Client: The target is a DUF4174 domain-containing protein from Sphingobacteriaceae.

Target sequence: MKLFHLLIICFSLNVAIYAQNKDNREVILFYPNNKADIASKQLKILSADLAGLSERQIRIIRVVTNSKDFENYSPLKINPNLFTVVLVGKDGGQKFSSNEIITSAKLYDLIDQMPMRKQEMKGKN

Starting nanobody, numbered sequentially along the chain: QVQLVESGGGLVQAGGSLRLSCAASGFTGRIDSTWWYRQAPGKEREWVAAIVTDDGKTWYADSVKGRFTISRDNAKNTVYLQMNSLKPEDTAVYYCNVWEEGPGGQLKQYWGQGTQVTVSA

In silico complex, binder last:
Amino acid sequence: MKLFHLLIICFSLNVAIYAQNKDNREVILFYPNNKADIASKQLKILSADLAGLSERQIRIIRVVTNSKDFENYSPLKINPNLFTVVLVGKDGGQKFSSNEIITSAKLYDLIDQMPMRKQEMKGKN
Amino acid sequence: QVQLVESGGGLVQAGGSLRLSCAASGFTGRIDSTWWYRQAPGKEREWVAAIVTDDGKTWYADSVKGRFTISRDNAKNTVYLQMNSLKPEDTAVYYCNVWEEGPGGQLKQYWGQGTQVTVSA
């Protein structure tokens, strides 16, 4: 049953970060349990503009670093003791990381400067 | 064939020290980072320490900071976890977790079999 993990290095079945959501950009909020308040504040700030999130195809994901859920995000190489907001592009690449809360304006400025986003705006995405 | 072999676990009295090793072999891609986790009976597996291969950055869980030191020997492709001032609360199976970057930037994780650390009062 575990043979796939050993035999399928070439098949890349465990490439979670590389193969992540190509239809959506991801904003991942990492935090240990004792920093849940900062993560909630970040979520509230970004969620205040659902239209801006939807237009840019952004999903917001919360990952508690004190939990098993964090194990699959190690390649982002964030400090698990800190609140960290990470932007992952549609290509699965880490585009931005901050240990401080960011505004929607900051997030949108980062995204709107990306080549893929510029192309989307030309096609009236 | 990829192998990750943990060693160095055992029984030790409180206040004692152990040095865990995570020896990596058979990797064809670049080792990106190595992470130590531990799992005590009846508890969820938790992060302990990490080292990034390229720049040597290290991080430690608050519960072990100042007592544990992670390090890497590039010549032997081995990561160590030096555990000092051990407490009964450190009793767990310790796992190393290695991330490999392969062709096309693919990242794949590997887990060792685990090594038992038991700290007696």

Consultant: Every structure and binding effect discussed here is a computer prediction, not a measurement.

Client: The first trial combines G104Q, G105L and Y110H in the nanobody's CDR3. What happens?

Consultant: Together they are predicted to be harmless, but bring no gain. None of these positions keeps steady contact with the target before or after, which probably explains the tolerance. The starting design remains the incumbent, the best so far, on which each trial builds.

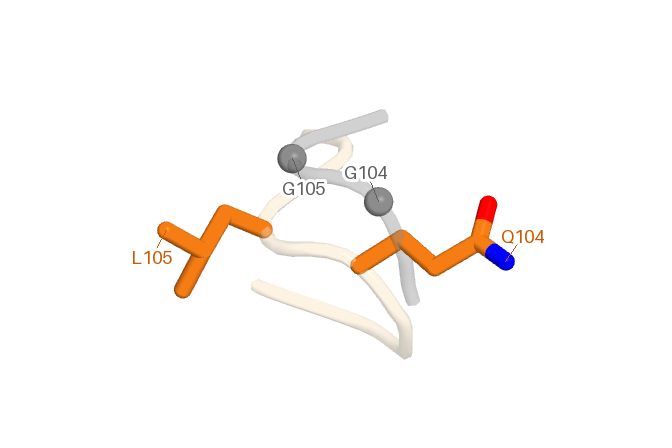
G104Q and G105L have no target residue close enough to draw; close-ups show old side chains in gray, new ones in orange and target residues in blue. Dashes in these pictures mark polar contacts in a single prediction; only those that persist from model to model count as bonds in the text.

Client: What about E100Q, also in CDR3?

Consultant: The modelled interface is essentially unchanged. Neither glutamate nor its neutral counterpart settles against the target, so the charge seems to matter little here. The incumbent keeps E100.

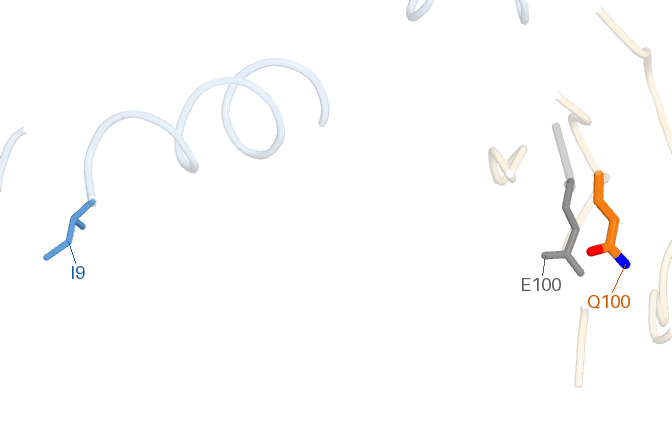
E100Q is shown with target I9.

Client: And W59D in CDR2?

Consultant: That is predicted to be very harmful. W59 lies across the target's loop residues K77, I78, N79 and P80, and with aspartate no reliable binding arrangement emerges. A small, charged group presumably cannot replace that broad ring, even with a target lysine nearby. W59 stays.

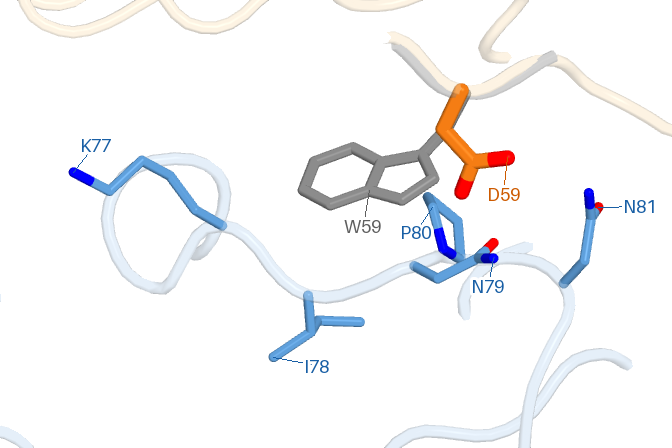
W59D is overlaid on the earlier pose beside target K77, I78, N79, P80 and N81.

Client: How does D32R in CDR1 fare?

Consultant: The modelled interface deteriorates sharply. D32 rests against the target's K77 and forms a salt bridge with it, while the arginine variant finds no dependable fit. Reversing the charge probably turns attraction into repulsion, especially with the binder's R30 already near that lysine. The change is dropped.

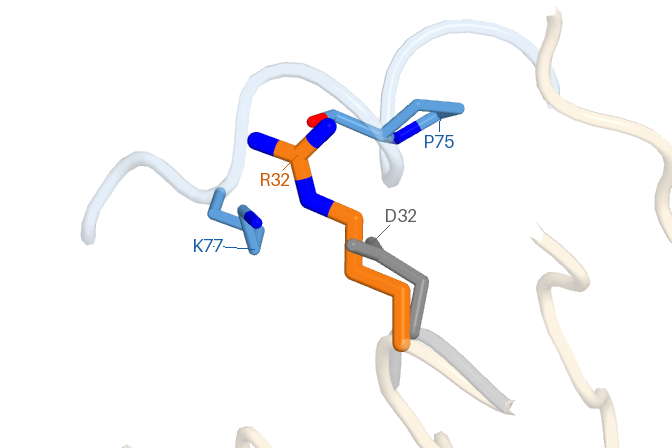
D32R is overlaid on the earlier pose beside target P75 and K77.

Client: Suppose W35Q in CDR1 comes with W99D and L107A in CDR3?

Consultant: The combination is predicted to be severely harmful. W35 covers target F70, S74 and P80, W99 lies against N72, S74 and P75, and L107 also meets P75. With all three made smaller, the complex can no longer be modelled with confidence. Lost nonpolar surface is the likely cause, though this trial cannot apportion the blame. None is kept.

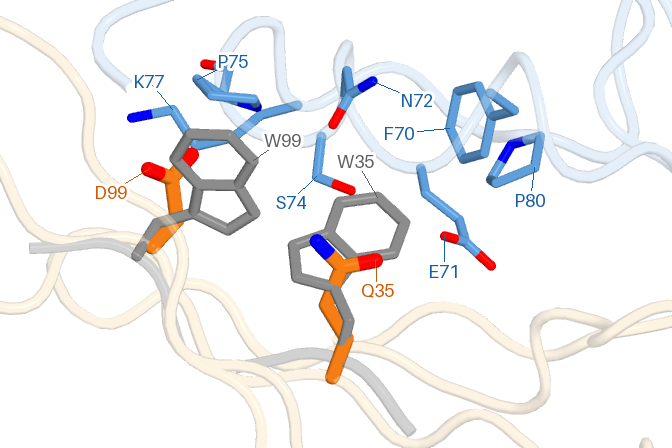
W99D and W35Q are overlaid on the earlier pose near target F70, N72, S74, P75 and P80.

Client: What does Q109N do in CDR3?

Consultant: It is predicted to be harmless. Q109 hydrogen-bonds to the target's N72, whereas the shorter asparagine holds no lasting contact. That bond therefore looks dispensable in this design. With nothing gained, the incumbent stands.

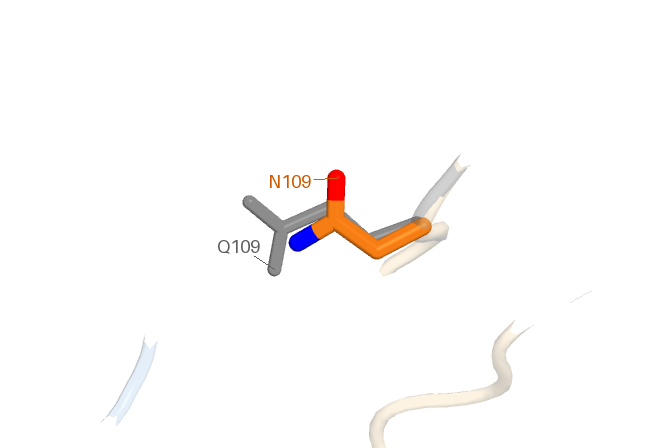
Q109N is shown with the old binder laid onto the new pose and no target residue close enough to draw.

Client: What about W35H by itself?

Consultant: Here the modelled interface deteriorates greatly. Tryptophan spans target F70 and S74 in a helix and P80 in the following loop, but histidine leaves the binder without a convincing placement. A smaller, more polar ring seems insufficient to bridge that surface, so W35 remains.

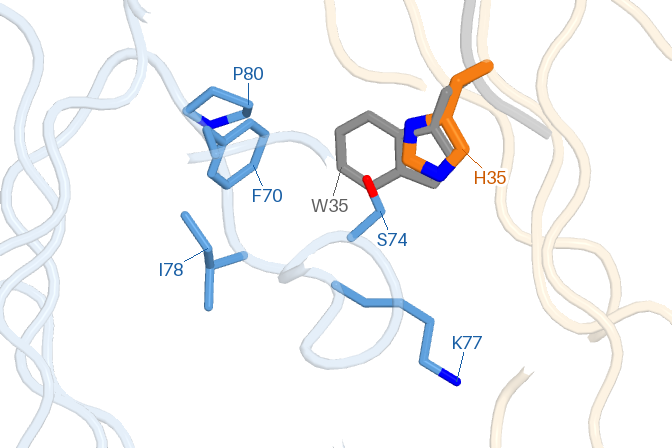
W35H is overlaid on the earlier pose near target F70, S74, K77, I78 and P80.

Client: And W99Q alone?

Consultant: It is predicted to do substantial harm. W99 leans on the target helix at N72, S74 and P75, and the glutamine variant has no trustworthy docking. Glutamine can hydrogen-bond, but it lacks the flat face that suits a proline ring, which may be what matters. The incumbent keeps its tryptophan.

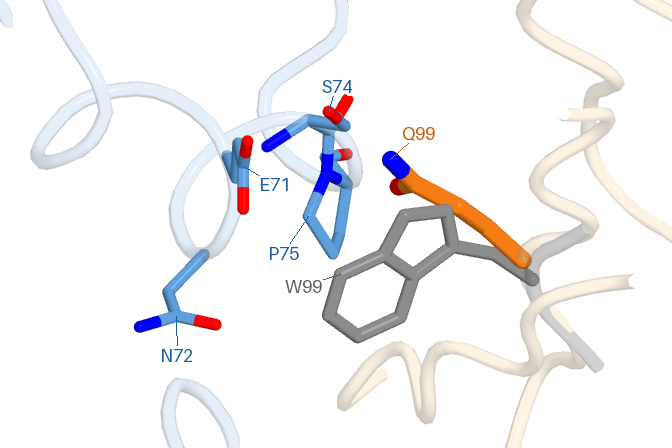
W99Q is overlaid on the earlier pose beside target E71, N72, S74 and P75.

Client: How does V52D in CDR2 turn out?

Consultant: The modelled interface deteriorates badly. V52 sits against the target's K77, and with aspartate the binding arrangement becomes uncertain. An acid beside a lysine sounds attractive, but lysine also has a long hydrocarbon stem. Valine probably suits that stem, where a charge would be costly to bury. V52 stays.

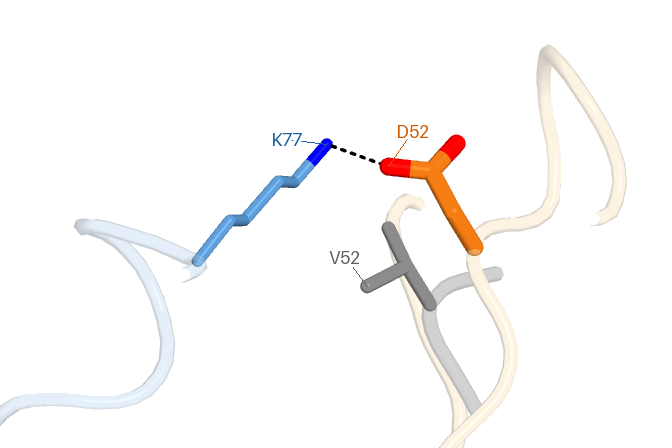
V52D is shown with target K77.

Client: What comes of N97S, G104L and Q106R together in CDR3?

Consultant: This set is predicted to be very harmful. N97 only grazes target S74, Q106 only brushes V15, and G104 has no regular partner, yet the variant yields no credible complex. Such light contacts do not explain the loss, and no single change can be blamed. All three are discarded.

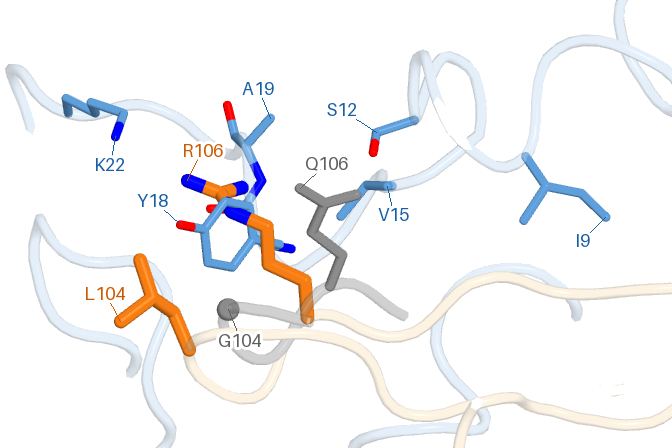
Q106R and G104L are overlaid on the earlier pose near target I9, S12, V15, Y18, A19 and K22.

Client: What if the only change is N97V?

Consultant: The modelled interface deteriorates severely, and the binder's placement becomes unreliable. Asparagine's faint touch on target S74 hardly accounts for that. Both variants that replace N97 fare badly, so it may help shape the base of CDR3 or need its particular polar group beside the interface. It is retained.

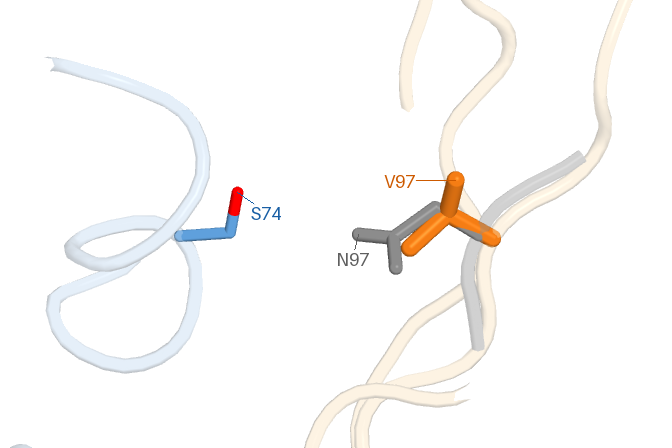
N97V is overlaid on the earlier pose beside target S74.

Client: And Y110P in CDR3?

Consultant: Proline there is predicted to be highly harmful. Y110 has no persistent target contact to lose, yet the variant gives no secure fit. Since histidine is tolerated in the first trial, the likelier problem is the backbone: proline restricts its angles and removes a hydrogen-bond donor. The incumbent is unchanged.

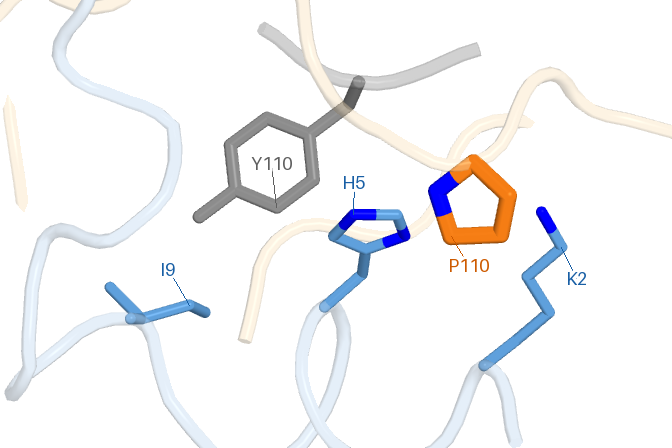
Y110P is overlaid on the earlier pose near target K2, H5 and I9.

Client: What does S33T do in CDR1?

Consultant: It is predicted to be helpful. Serine makes no steady contact, whereas threonine rests against the target's K77, plausibly helped by its extra methyl group. The surroundings adjust too: V52 loses its contact with K77, and Q109 trades its hydrogen bond to target N72 for one to the backbone of E71. The T33 design becomes the incumbent.

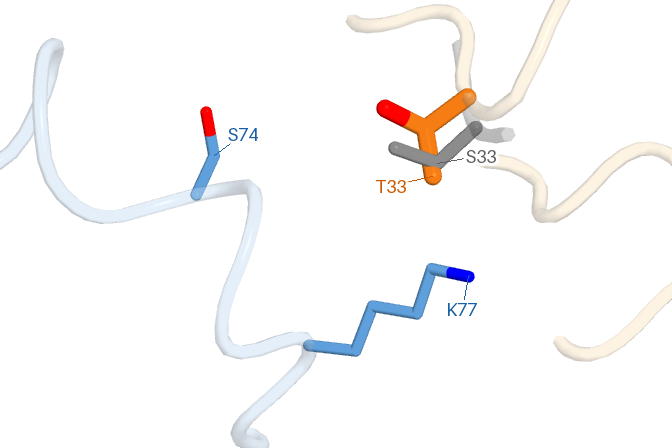
S33T is shown with target S74 and K77.

Client: On that design, what about W59Y in CDR2 with G105S and Q109I in CDR3?

Consultant: The modelled interface deteriorates markedly, leaving no well-defined complex. Previously W59 covers the target loop from K77 to P80, Q109 bonds to the backbone of E71, and G105 has no stable partner. Tyrosine offers less surface, and isoleucine's side chain cannot hydrogen-bond. Given W59D, I suspect position 59, but these changes are not separated. The incumbent stands.

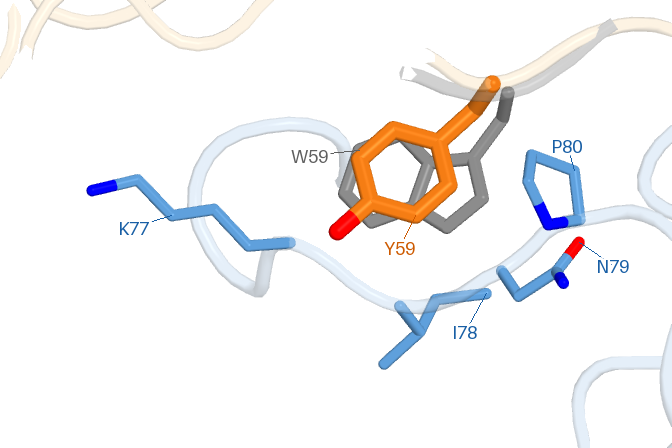
W59Y is overlaid on the earlier pose beside target K77, I78, N79 and P80.

Client: How about T53A in CDR2 with L107Y and Q109K in CDR3?

Consultant: The modelled interface improves greatly. Position 53 has no steady target contact either way. Y107 meets target P75 as leucine did, now with an aromatic face well suited to proline, and K109 hydrogen-bonds to N72 in place of glutamine's bond to the E71 backbone.

The whole binder also shifts. W35 gains a hydrogen bond to target S74 and V52 returns to K77, while T33 leaves K77 and the binder's E44 loses a hydrogen bond to the backbone of K68. The gain may reflect this reseating, and no one change can take the credit. All three enter the new incumbent.

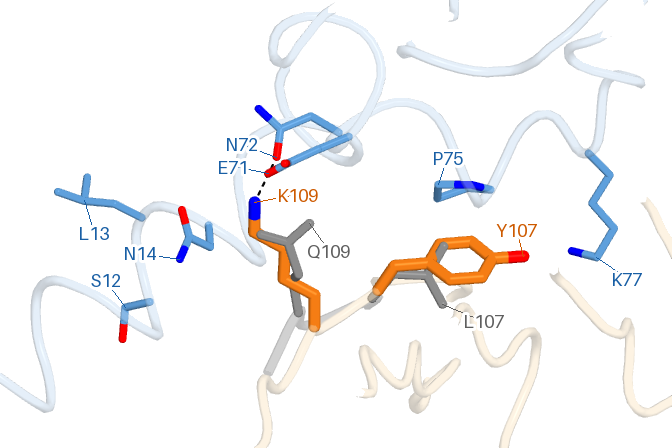
L107Y and Q109K are shown near target S12, L13, N14, E71, N72, P75 and K77.

Client: From there, what does Y107V do?

Consultant: It is predicted to be strongly harmful. Tyrosine lies against target P75, whereas valine contacts Y18 instead. The binder's V52 also loses K77, and a new salt bridge from its D54 to K77 does not compensate. Since leucine and tyrosine both reach P75, valine is probably too short. Y107 stays.

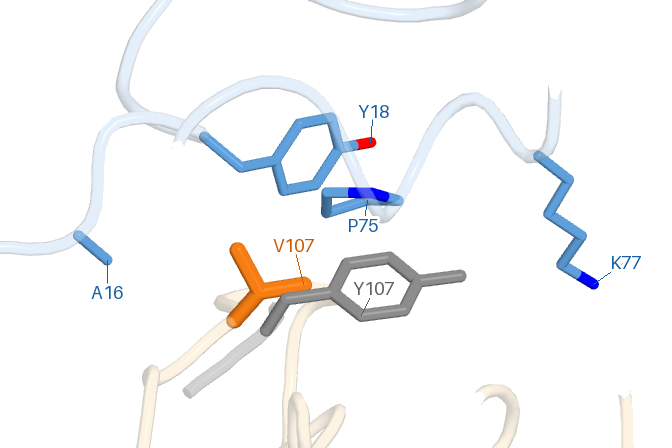
Y107V is shown with target A16, Y18, P75 and K77.

Client: Which design is best overall?

Consultant: The one carrying S33T, T53A, L107Y and Q109K. Its interface is confidently modelled and predicted to be far better than the starting one.

Final sequence: QVQLVESGGGLVQAGGSLRLSCAASGFTGRIDTTWWYRQAPGKEREWVAAIVADDGKTWYADSVKGRFTISRDNAKNTVYLQMNSLKPEDTAVYYCNVWEEGPGGQYKKYWGQGTQVTVSA

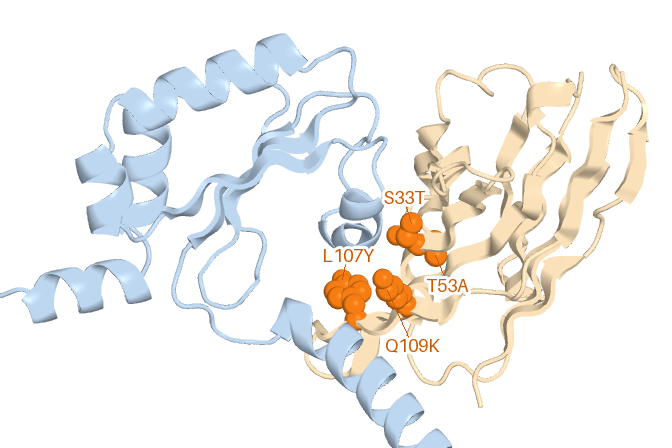
The final complex shows the target in pale blue, the binder in pale orange and the side chains that differ from the start as orange spheres.

Client: So what does this target want from a binder?

Consultant: The predictions favor large aromatic side chains over the target's helix and loop from F70 to N81. That means binder W35 across F70, S74 and P80, W59 along K77 to P80, and W99 against Y18, N72, S74 and P75. Position 107 appears to need enough reach to meet P75, as tyrosine has. Around target K77, they favor an acid at binder position 32 and a nonpolar residue at 52.

The framework contributes as well, although no trial varies it. Binder Y37 and W111 rest on target E71, R45 forms a salt bridge with E71, W47 lies against P80 and N81, and the Y60 backbone hydrogen-bonds to N81. In CDR3, K109 bonds to target N72, but position 109 looks less demanding.

Binder positions 100, 104 and 105 tolerate some changes without predicted benefit. The predictions argue against shrinking the tryptophans at 35, 59 and 99, placing a positive charge at 32 or an acid at 52, shortening 107 to valine, replacing N97, or putting proline at 110.